The binder covers a patch of the DUF429 domain-containing protein from Desulfoluna made up of two helical stretches, an exposed strand and the loops joining them. The patch offers hydrophobic side chains, scattered charges and backbone groups available for hydrogen bonding.

Target sequence: MARFVGIDVQVKRPCCYAVSDEDGVIVGSGWFRDVLSFRDELERRFAGHALHVGIDACRVPLTTSRPWYWDRSKGRWRPKTHRDKGYGRHCEVVISALGLARPQWTPTLDAAPEWMKIGFSLFKSLDEIAVTHEAFPSAIYTLLHGNTDIRLTLDFSQFAPGPKDMLDACLLAASVRRFASGHGAEVGGGDGLGTIILPGPVPENSMPELFRWPGK

The starting design is an 89-residue minibinder: MSLLEKARQFAEHFYKRVSSKSGSSSLKLILESGDGTATLTFEKSDDDDDDDDGSAFLRADVELVSKDGDVSRFEILVTPDGSTIRRLR

In silico complex, binder last:
């Protein structure tokens, strides 16, 4: 039996999470400050379940400057120039070029803000017990608005109290559930720095070069 | 908790997420319970007020379909002062 977890990463407040079952029923939620304690709690509470976790955070920092930039006017990749800061991952470029969201471009570890470091730690720790995915609520919102065939189901019949501060976490859990059932998309990853999942299709055929990271 | 009250909670949360952004934002969701289905369409507009101003609001159209097929419609309006629900049918 599978469980789908959404995690909303925050700095000033504890991170929050929501858990759905295979039918989209919300079966848990909560807050955490400590990544390792949360990992141990998840493993204990959902022992015997396959865990799929969607995290609103960057998976890994850059180790070197980003070498390729998407030229929207020409529909092709260009090399980095002196004007370019060199932040960002292939998955983030795809999200931005599709107009789905404006990413906070991932830097090297030394330049990463605290919320990104929490995310790097979450991915590292949760990869030990779950299939982890990076997700992006703003991109999900845009995709849902643009595609009425995509439905994210949230069933609260079993859950009290309500998750009033956890909407993004709930939506992330539902998105991971939909992706895991084969009804989503996964973008980026050509640079080896991870992908972002989405709960519905993207127009890959109209911009195939965007989805192919330039070769060595 | 009723589906309508869950819809209000989602509307208030979405408002918090988008209230500081310029321009329009929107979201469509399906909420389900054992007793029915709520289809929510959220729309935040800064709209065509050229000089106003930052009085953003969020409007959510809610269609509730009961298990028996009965349809009810509501508007949820969210402002900085809170939210209100009005029955449309």
């Amino acid at each position: 039996m599978a469980r789908f977890v959404g995690i909303d990463v925050q700095v000033k407040r504890p991170c929050c999470y929501a858990v759905s079952d295979e039918d989209g029923v919300i079966v848990g939620s909560g807050w955490f400050r400590d990544v390792l304690s949360f990992r141990d709690e998840l493993e204990r509470r959902f022992a015997g379940h396959a865990l799929h976790v969607g995290i609103d955070a960057c998976r890994v920092p850059l180790t070197t400057s980003r070498p390729w930039y998407w030229d929207r006017s020409k529909g092709r990749w260009r090399p980095k120039t002196h004007r370019d800061k060199g932040y960002g991952r292939h998955c983030e470029v795809v999200i931005s070029a599709l107009g789905l969201a404006r990413p906070q471009w991932t830097p090297t570890l030394d330049a990463a803000p605290e919320w990104m470091k929490i995310g790097f730690s979450l991915f590292k720790s949760l990869d030990e017990i779950a299939v982890t995915h990076e997700a992006f609520p703003s991109a999900i919102y845009t995709l849902l608005h643009g595609n009425t065939d995509i439905r994210l189901t949230l069933d609260f019949s079993q859950f009290a109290p309500g998750p009033k501060d956890m909407l993004d976490a709930c939506l992330l859990a539902a998105s991971v559930r939909r992706f895991a059932s084969g009804h989503g998309a996964e973008v980026g990853g050509g640079d080896g720095l991870g992908t972002i999942i989405l709960p519905g299709p993207v127009p890959e055929n109209s911009m195939p070069e965007l989805f192919r990271w330039p070769g060595k | 908790m009723s589906l309508l009250e869950k819809a209000r909670q989602f509307a208030e949360h979405f408002y918090k997420r988008v209230s500081s952004k310029s321009g329009s934002s929107s979201l469509k969701l399906i909420l389900e319970s054992g007793d029915g289905t709520a289809t929510l369409t959220f729309e935040k507009s800064d709209d065509d007020d050229d000089d106003d101003d930052g009085s953003a609001f969020l409007r959510a159209d809610v269609e509730l379909v009961s298990k028996d097929g009965d349809v009810s419609r509501f508007e949820i309006l969210v402002t900085p002062d809170g939210s209100t629900i009005r029955r449309l049918r």

The binder's first helix lies against the target's Tyr141, Phe156, Lys164, Leu167 and Asp168, while its first strand runs along target residues 151 to 154. Throughout, residues numbered above 100 are the target's and the rest are the binder's. All structures and binding effects here come from computational prediction, with no bench measurement behind them.

## Variant 1: E32K

Glu32, on the binder's strand, touches the target's Thr153 and pairs its backbone with Leu154. With lysine there, predicted affinity is higher. Lys32 makes backbone hydrogen bonds to Leu154, Phe156 and Ser157 and lies against Asp155, although Lys6 loses Phe156. A positive side chain probably suits the acidic Asp155 better and lets the strands pair further along. This becomes the running best.

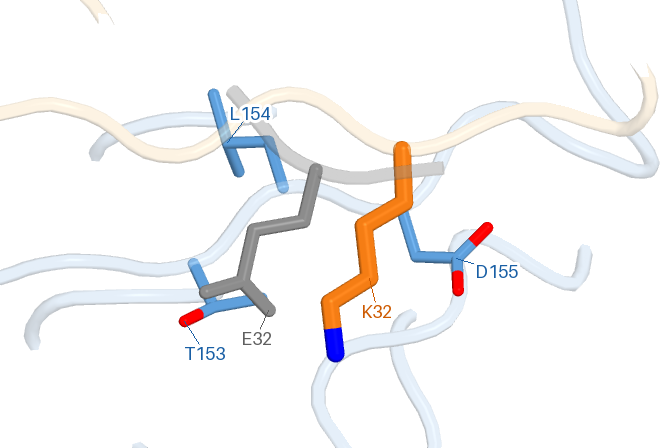
E32K beside Thr153, Leu154 and Asp155, with the old side chain gray, the new one orange and target residues blue. Dashes in these pictures mark polar contacts in a single prediction; the text goes by what most predictions agree on, which may be fewer bonds.

## Variant 2: R17K and I30T

The helix residue Arg17 forms a salt bridge with the target's Asp168, hydrogen-bonds to Ser138 and rests on Tyr141. Ile30 pairs its backbone with Leu152 and Leu154. Together the mutations are predicted to impair binding, and the binder cannot be placed reliably. Lysine keeps the charge but lacks arginine's broad hydrogen-bonding head, and threonine is less hydrophobic than isoleucine. Either could be responsible.

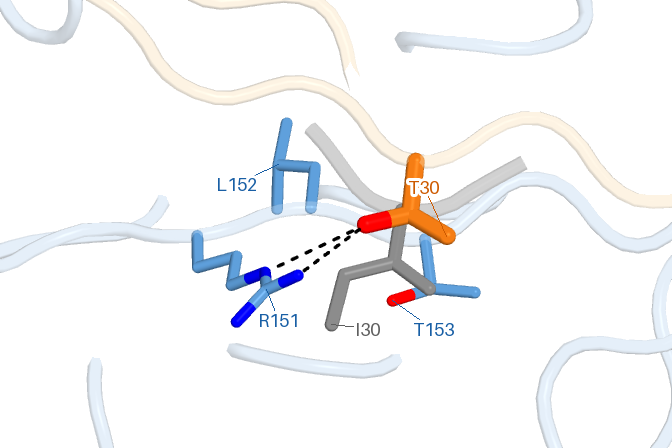
I30T with the target's Arg151, Leu152 and Thr153.

## Variant 3: S26D

Ser26, in the loop before the binder's strand, only grazes the target's His145, Asn147 and Thr148. Aspartate is predicted to destabilize the complex. Asp26 does contact Thr148, but it gains no salt bridge, so the cost may come from partly burying an unpaired charge.

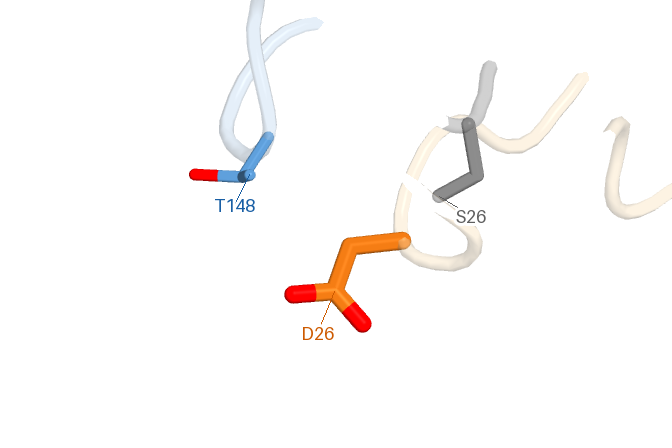
S26D near the target's Thr148, with the old binder overlaid on the new pose.

## Variant 4: S25T and K28L

Ser25 in the loop hydrogen-bonds to the backbone of the target's His145, and Lys28 on the strand lies against the similarly charged Arg151. Predicted affinity is essentially unchanged. Thr25 keeps the hydrogen bond and adds contact with His145, while Leu28 still touches Arg151. Removing the repulsion brings no visible benefit, though the two mutations could offset each other. Neither is kept.

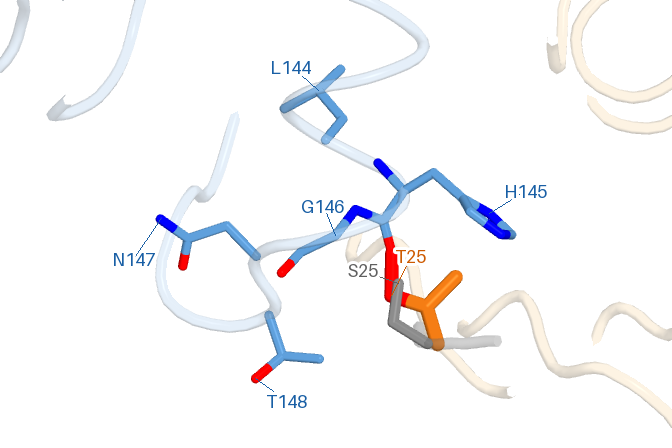
S25T beside the target's loop, from Leu144 to Thr148.

## Variant 5: S25I

This mutation replaces Ser25, the hydrogen-bond partner of the target's His145 backbone, on its own. Isoleucine is predicted to impair binding, and no dependable docking emerges. With no contacts to inspect, one guess is that it is too bulky for the loop as it sits here, besides lacking the hydroxyl.

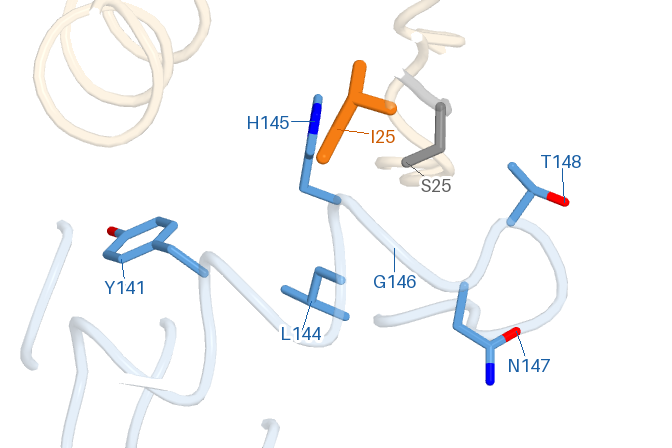
S25I overlaid on the earlier design's pose, near the target's Tyr141 and Leu144 to Thr148.

## Variant 6: L29Y

Leu29 on the strand nestles against the target's Leu152 and Leu154. Predicted affinity is lower with tyrosine. Tyr29 touches Leu154 and reaches Leu167, and the binder shifts. Phe10, Ser19 and Leu27 pick up contacts, but Lys32 loses Asp155 and its backbone bond to Phe156. The larger ring seems to push the strand out of position.

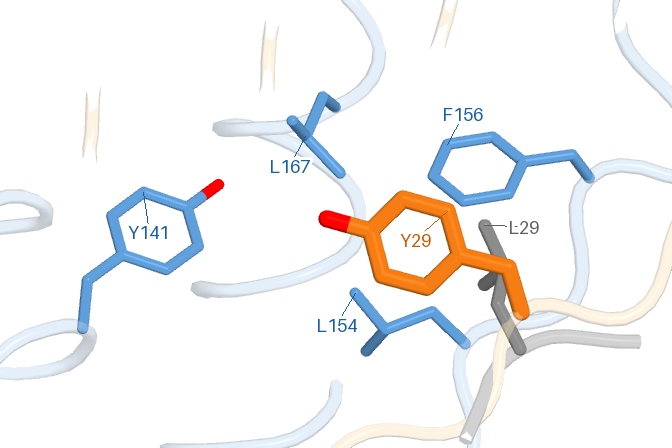
L29Y among the target's Tyr141, Leu154, Phe156 and Leu167, with the old binder overlaid on the new pose.

## Variant 7: K28H and I30T

Both positions are on the strand, Lys28 next to the target's Arg151 and Ile30 backbone-paired with Leu152 and Leu154. The pair is predicted to destabilize the complex. His28 touches Thr148 and Arg151, while Thr30 keeps the pairing and touches Thr153. These contacts do not explain the drop. I30T is shared with variant 2, which makes it a suspect, but neither variant isolates it.

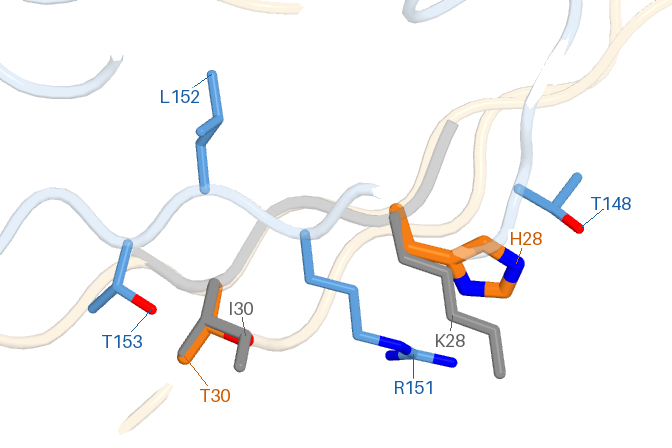
I30T and K28H with the target's Thr148, Arg151, Leu152 and Thr153.

## Variant 8: H13N

His13 on the helix hydrogen-bonds to the target's Tyr141 and Asp168 and leans on Tyr141 and Leu167. Asparagine gives lower predicted affinity. Asn13 preserves the hydrogen bonds and the Leu167 contact, but it no longer lies against Tyr141, and Arg17 loses its bond to Ser138. The histidine ring likely provides a fit that a small amide cannot.

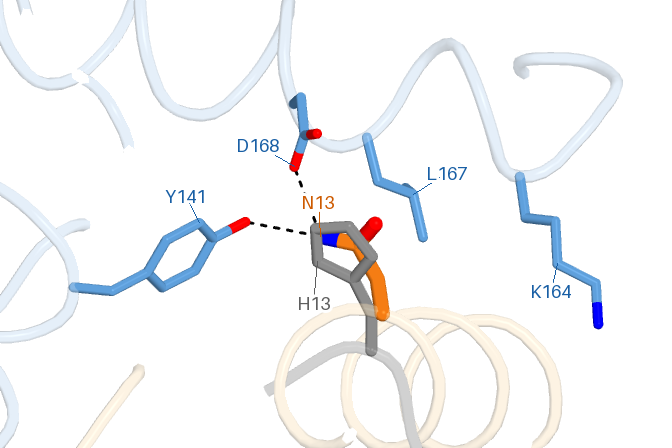
H13N with the target's Tyr141, Lys164, Leu167 and Asp168.

## Variant 9: L31H

Leu31 on the strand rests against the target's Phe156. Histidine is predicted to impair binding severely, leaving no trustworthy binding pose. A polar ring is probably a poor substitute for an aliphatic side chain at this hydrophobic spot.

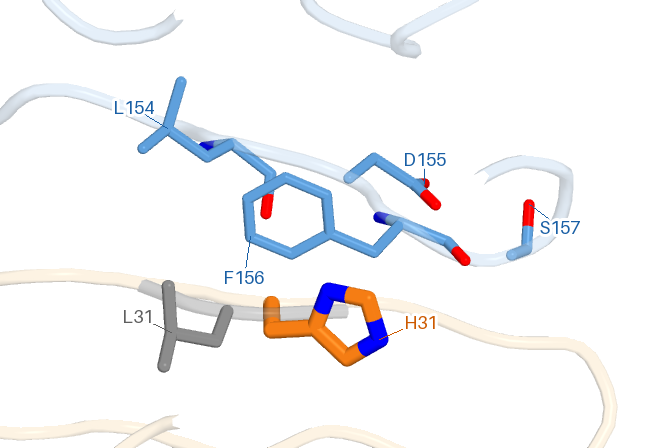
L31H overlaid on the earlier design's pose, beside the target's Leu154, Asp155, Phe156 and Ser157.

## Variant 10: S19P

Ser19, in the loop after the helix, has no consistent contact with the target. With proline, predicted affinity is much higher. Pro19 settles against the target's Tyr141, Thr142 and His145, and the binder moves. Phe10 gains Pro161 and Lys164, and Phe14 gains Leu167. His13 stops leaning on Tyr141, and Lys32 gives up Asp155 and its bond to Phe156.

Proline plausibly both stiffens the loop and supplies a nonpolar surface. The strand also appears to slide, since Ile30 now pairs with Leu154 and Phe156. This is the new running best, carrying E32K and S19P.

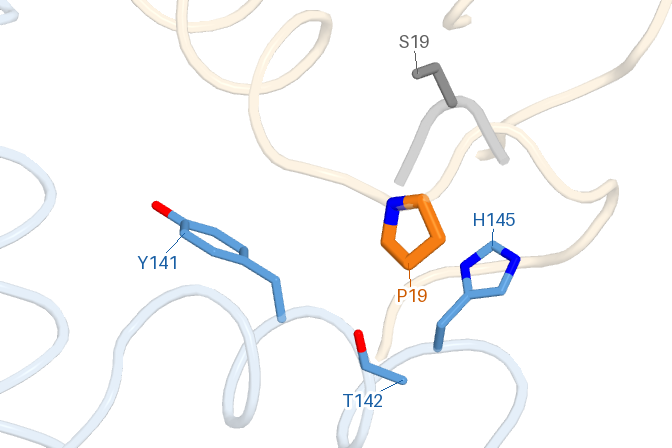
S19P against the target's Tyr141, Thr142 and His145.

## Variant 11: S26N

In the shifted pose, Ser26 touches the target's Leu144 and pairs its backbone with Leu144 and Leu152. It also hydrogen-bonds to the backbones of Leu144, Asn147 and Ile150. Asparagine leaves predicted affinity about level. Asn26 keeps most of these bonds, losing the one to Ile150 and trading contact with Leu144 for Arg151. It looks like an even exchange between neutral polar residues, and Ser26 stays.

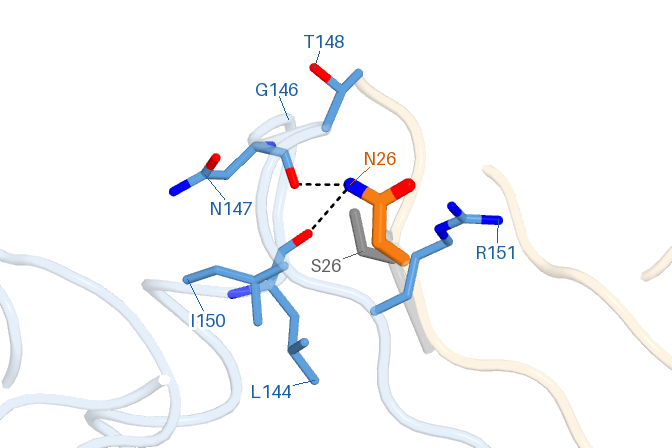
S26N with the target's Leu144, Gly146, Asn147, Thr148, Ile150 and Arg151.

## Variant 12: I30T

Ile30 now lies across the target's Thr153 and Asp155 while pairing with Leu154 and Phe156. Threonine alone is predicted to destabilize the complex greatly. Of those interactions, Thr30 retains only the backbone pairing with Leu154. The helix is affected too: Phe10 gains Phe156, but Phe10 and His13 lose Lys164, and Phe14 loses Leu167. Both side chains are beta-branched, so isoleucine's larger nonpolar surface is probably what holds the strand in place.

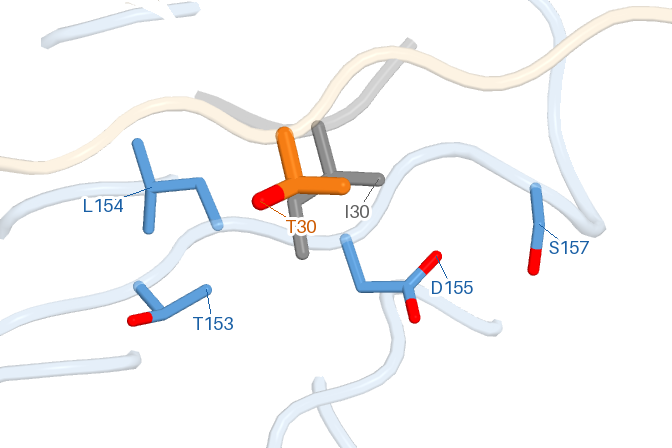
I30T with the target's Thr153, Leu154, Asp155 and Ser157.

## Variant 13: S25V and S26N

Ser25 now only brushes the target's Leu144 and His145, while Ser26 makes the loop bonds described in variant 11. The combination is predicted to improve binding. Val25 also makes little contact. Asn26 keeps the backbone pairing, hydrogen-bonds to Thr148 and the backbones of Leu144 and Gly146, and touches Leu144 and Arg151. Leu29 gains Phe156, while His13 loses Lys164.

Since S26N alone was neutral, the gain needs valine, either by itself or in concert with asparagine. It may work by shaping the loop. Both mutations join the running best.

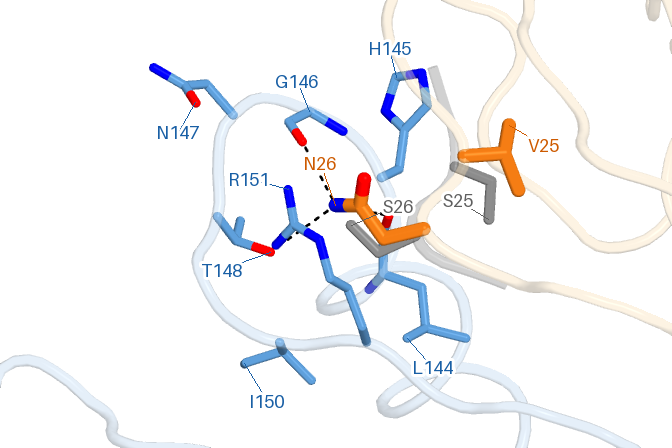
S26N and S25V beside the target's Leu144 to Thr148, Ile150 and Arg151.

## Variant 14: F10M and F14L

On the helix, Phe10 contacts the target's Pro161, Lys164 and Leu167, and Phe14 contacts Tyr141, Leu154 and Leu167. Predicted affinity is lower after the double mutation. Met10 loses Lys164 and Leu14 loses Leu154. The His13 bond to Tyr141 and the Leu29 contact with Phe156 also disappear. The smaller side chains likely underfill this hydrophobic surface, though their separate shares are unknown.

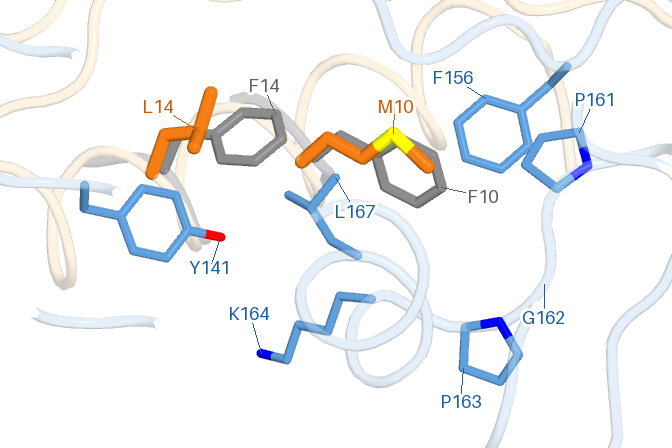
F10M and F14L with the target's Tyr141, Phe156, Pro161, Lys164 and Leu167.

## Variant 15: I30M

Ile30 still covers the target's Thr153 and Asp155 and pairs with Leu154 and Phe156. Methionine is predicted to impair binding. Met30 keeps Thr153 but loses Asp155, and its pairing returns to Leu152 and Leu154. Contacts rearrange elsewhere, with Lys6 regaining Phe156, Phe10 exchanging Pro161 for Leu154 and Asn26 losing Arg151. Taken with the threonine result, this suggests that the position needs both branching and hydrophobic bulk.

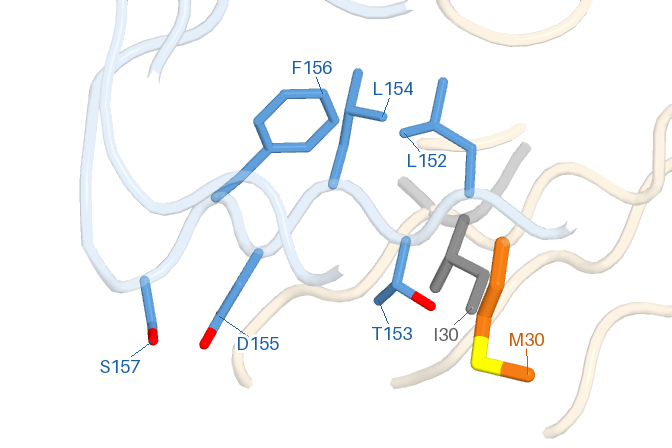
I30M along the target's Leu152 to Ser157.

## Variant 16: Q9T

Gln9 on the helix has only a glancing contact with the target's Lys164. Threonine has no clear effect on predicted affinity. Thr9 does lie against Lys164, but this peripheral contact apparently adds little, and the mutation is not kept.

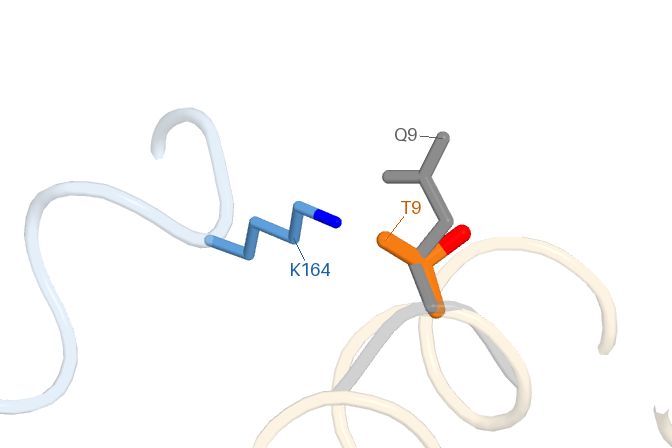
Q9T next to the target's Lys164.

## Variant 17: V25Q

Val25 sits lightly beside the target's Leu144 and His145. Glutamine is predicted to destabilize the complex. Gln25 touches both residues and hydrogen-bonds to His145 and the Tyr141 backbone. However, Val18 loses His145, Asn26 loses Leu144, and His13 loses its bond to Tyr141. The longer side chain seems to win its contacts by displacing other binder residues.

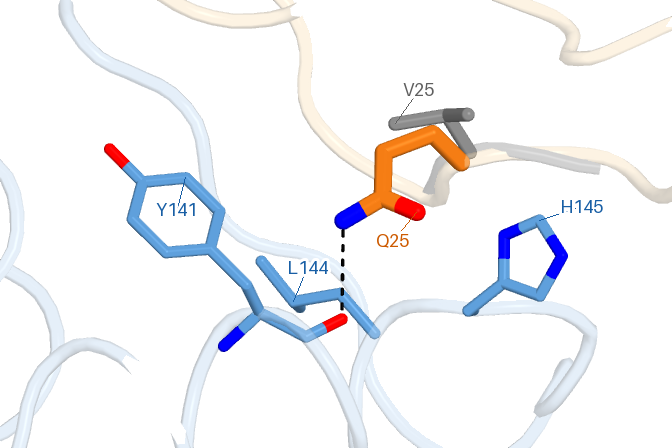
V25Q with the target's Tyr141, Leu144 and His145.

## Variant 18: L31F

Leu31 remains against the target's Phe156. Phenylalanine there gives lower predicted affinity. Phe31 keeps that contact and reaches Pro161, but Leu29 loses its own contact with Phe156. As histidine also fared poorly, the site may suit leucine's shape better than a ring.

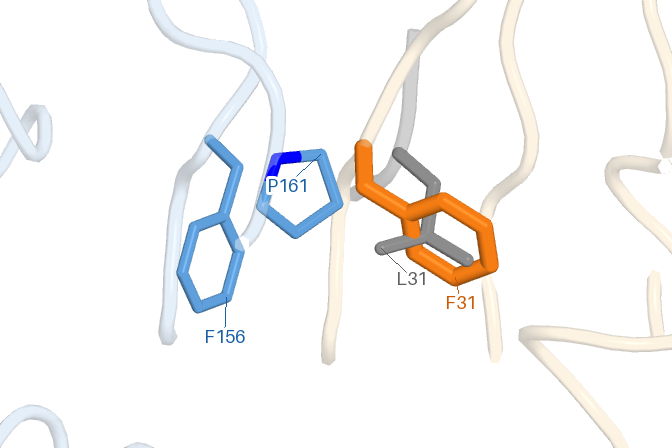
L31F with the target's Phe156 and Pro161.

## What the target wants from a binder

The best design overall is variant 13, with E32K, S19P, S25V and S26N: MSLLEKARQFAEHFYKRVPSKSGSVNLKLILKSGDGTATLTFEKSDDDDDDDDGSAFLRADVELVSKDGDVSRFEILVTPDGSTIRRLR

Its predicted affinity is much higher than the starting design's, and its interface is modelled with confidence.

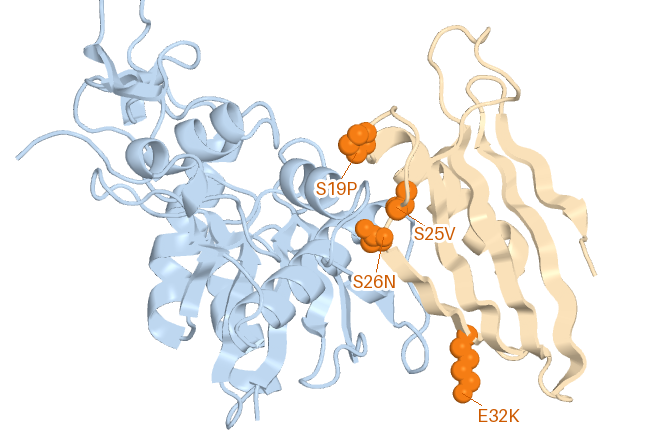
The whole final complex, with the target pale blue, the binder pale orange and side chains that differ from the start as orange spheres.

On the binder's helix, the predictions favor large aromatics at positions 10 and 14, covering the target's Tyr141, Leu154, Pro161 and Leu167. Beside them, His13 and Arg17 make the polar links to Tyr141, Ser138 and Asp168. Only His13 among these was tested alone.

In the loop, they favor proline at 19 against Thr142 and His145, the largest single gain. A compact valine at 25 works with a neutral hydrogen-bonding asparagine at 26.

On the strand, they favor backbone pairing with the target's Leu152, Leu154 and Phe156, supported by leucines at 29 and 31 and isoleucine at 30. Lysine is preferred over glutamate at 32, although that comparison predates the later shift in pose.

The changes to avoid are rings at 29 or 31, threonine or methionine at 30, aspartate at 26, bulkier side chains at 25, and shrinking the helix's ring-bearing residues. An added contact is not predicted to help when it displaces the ones around it.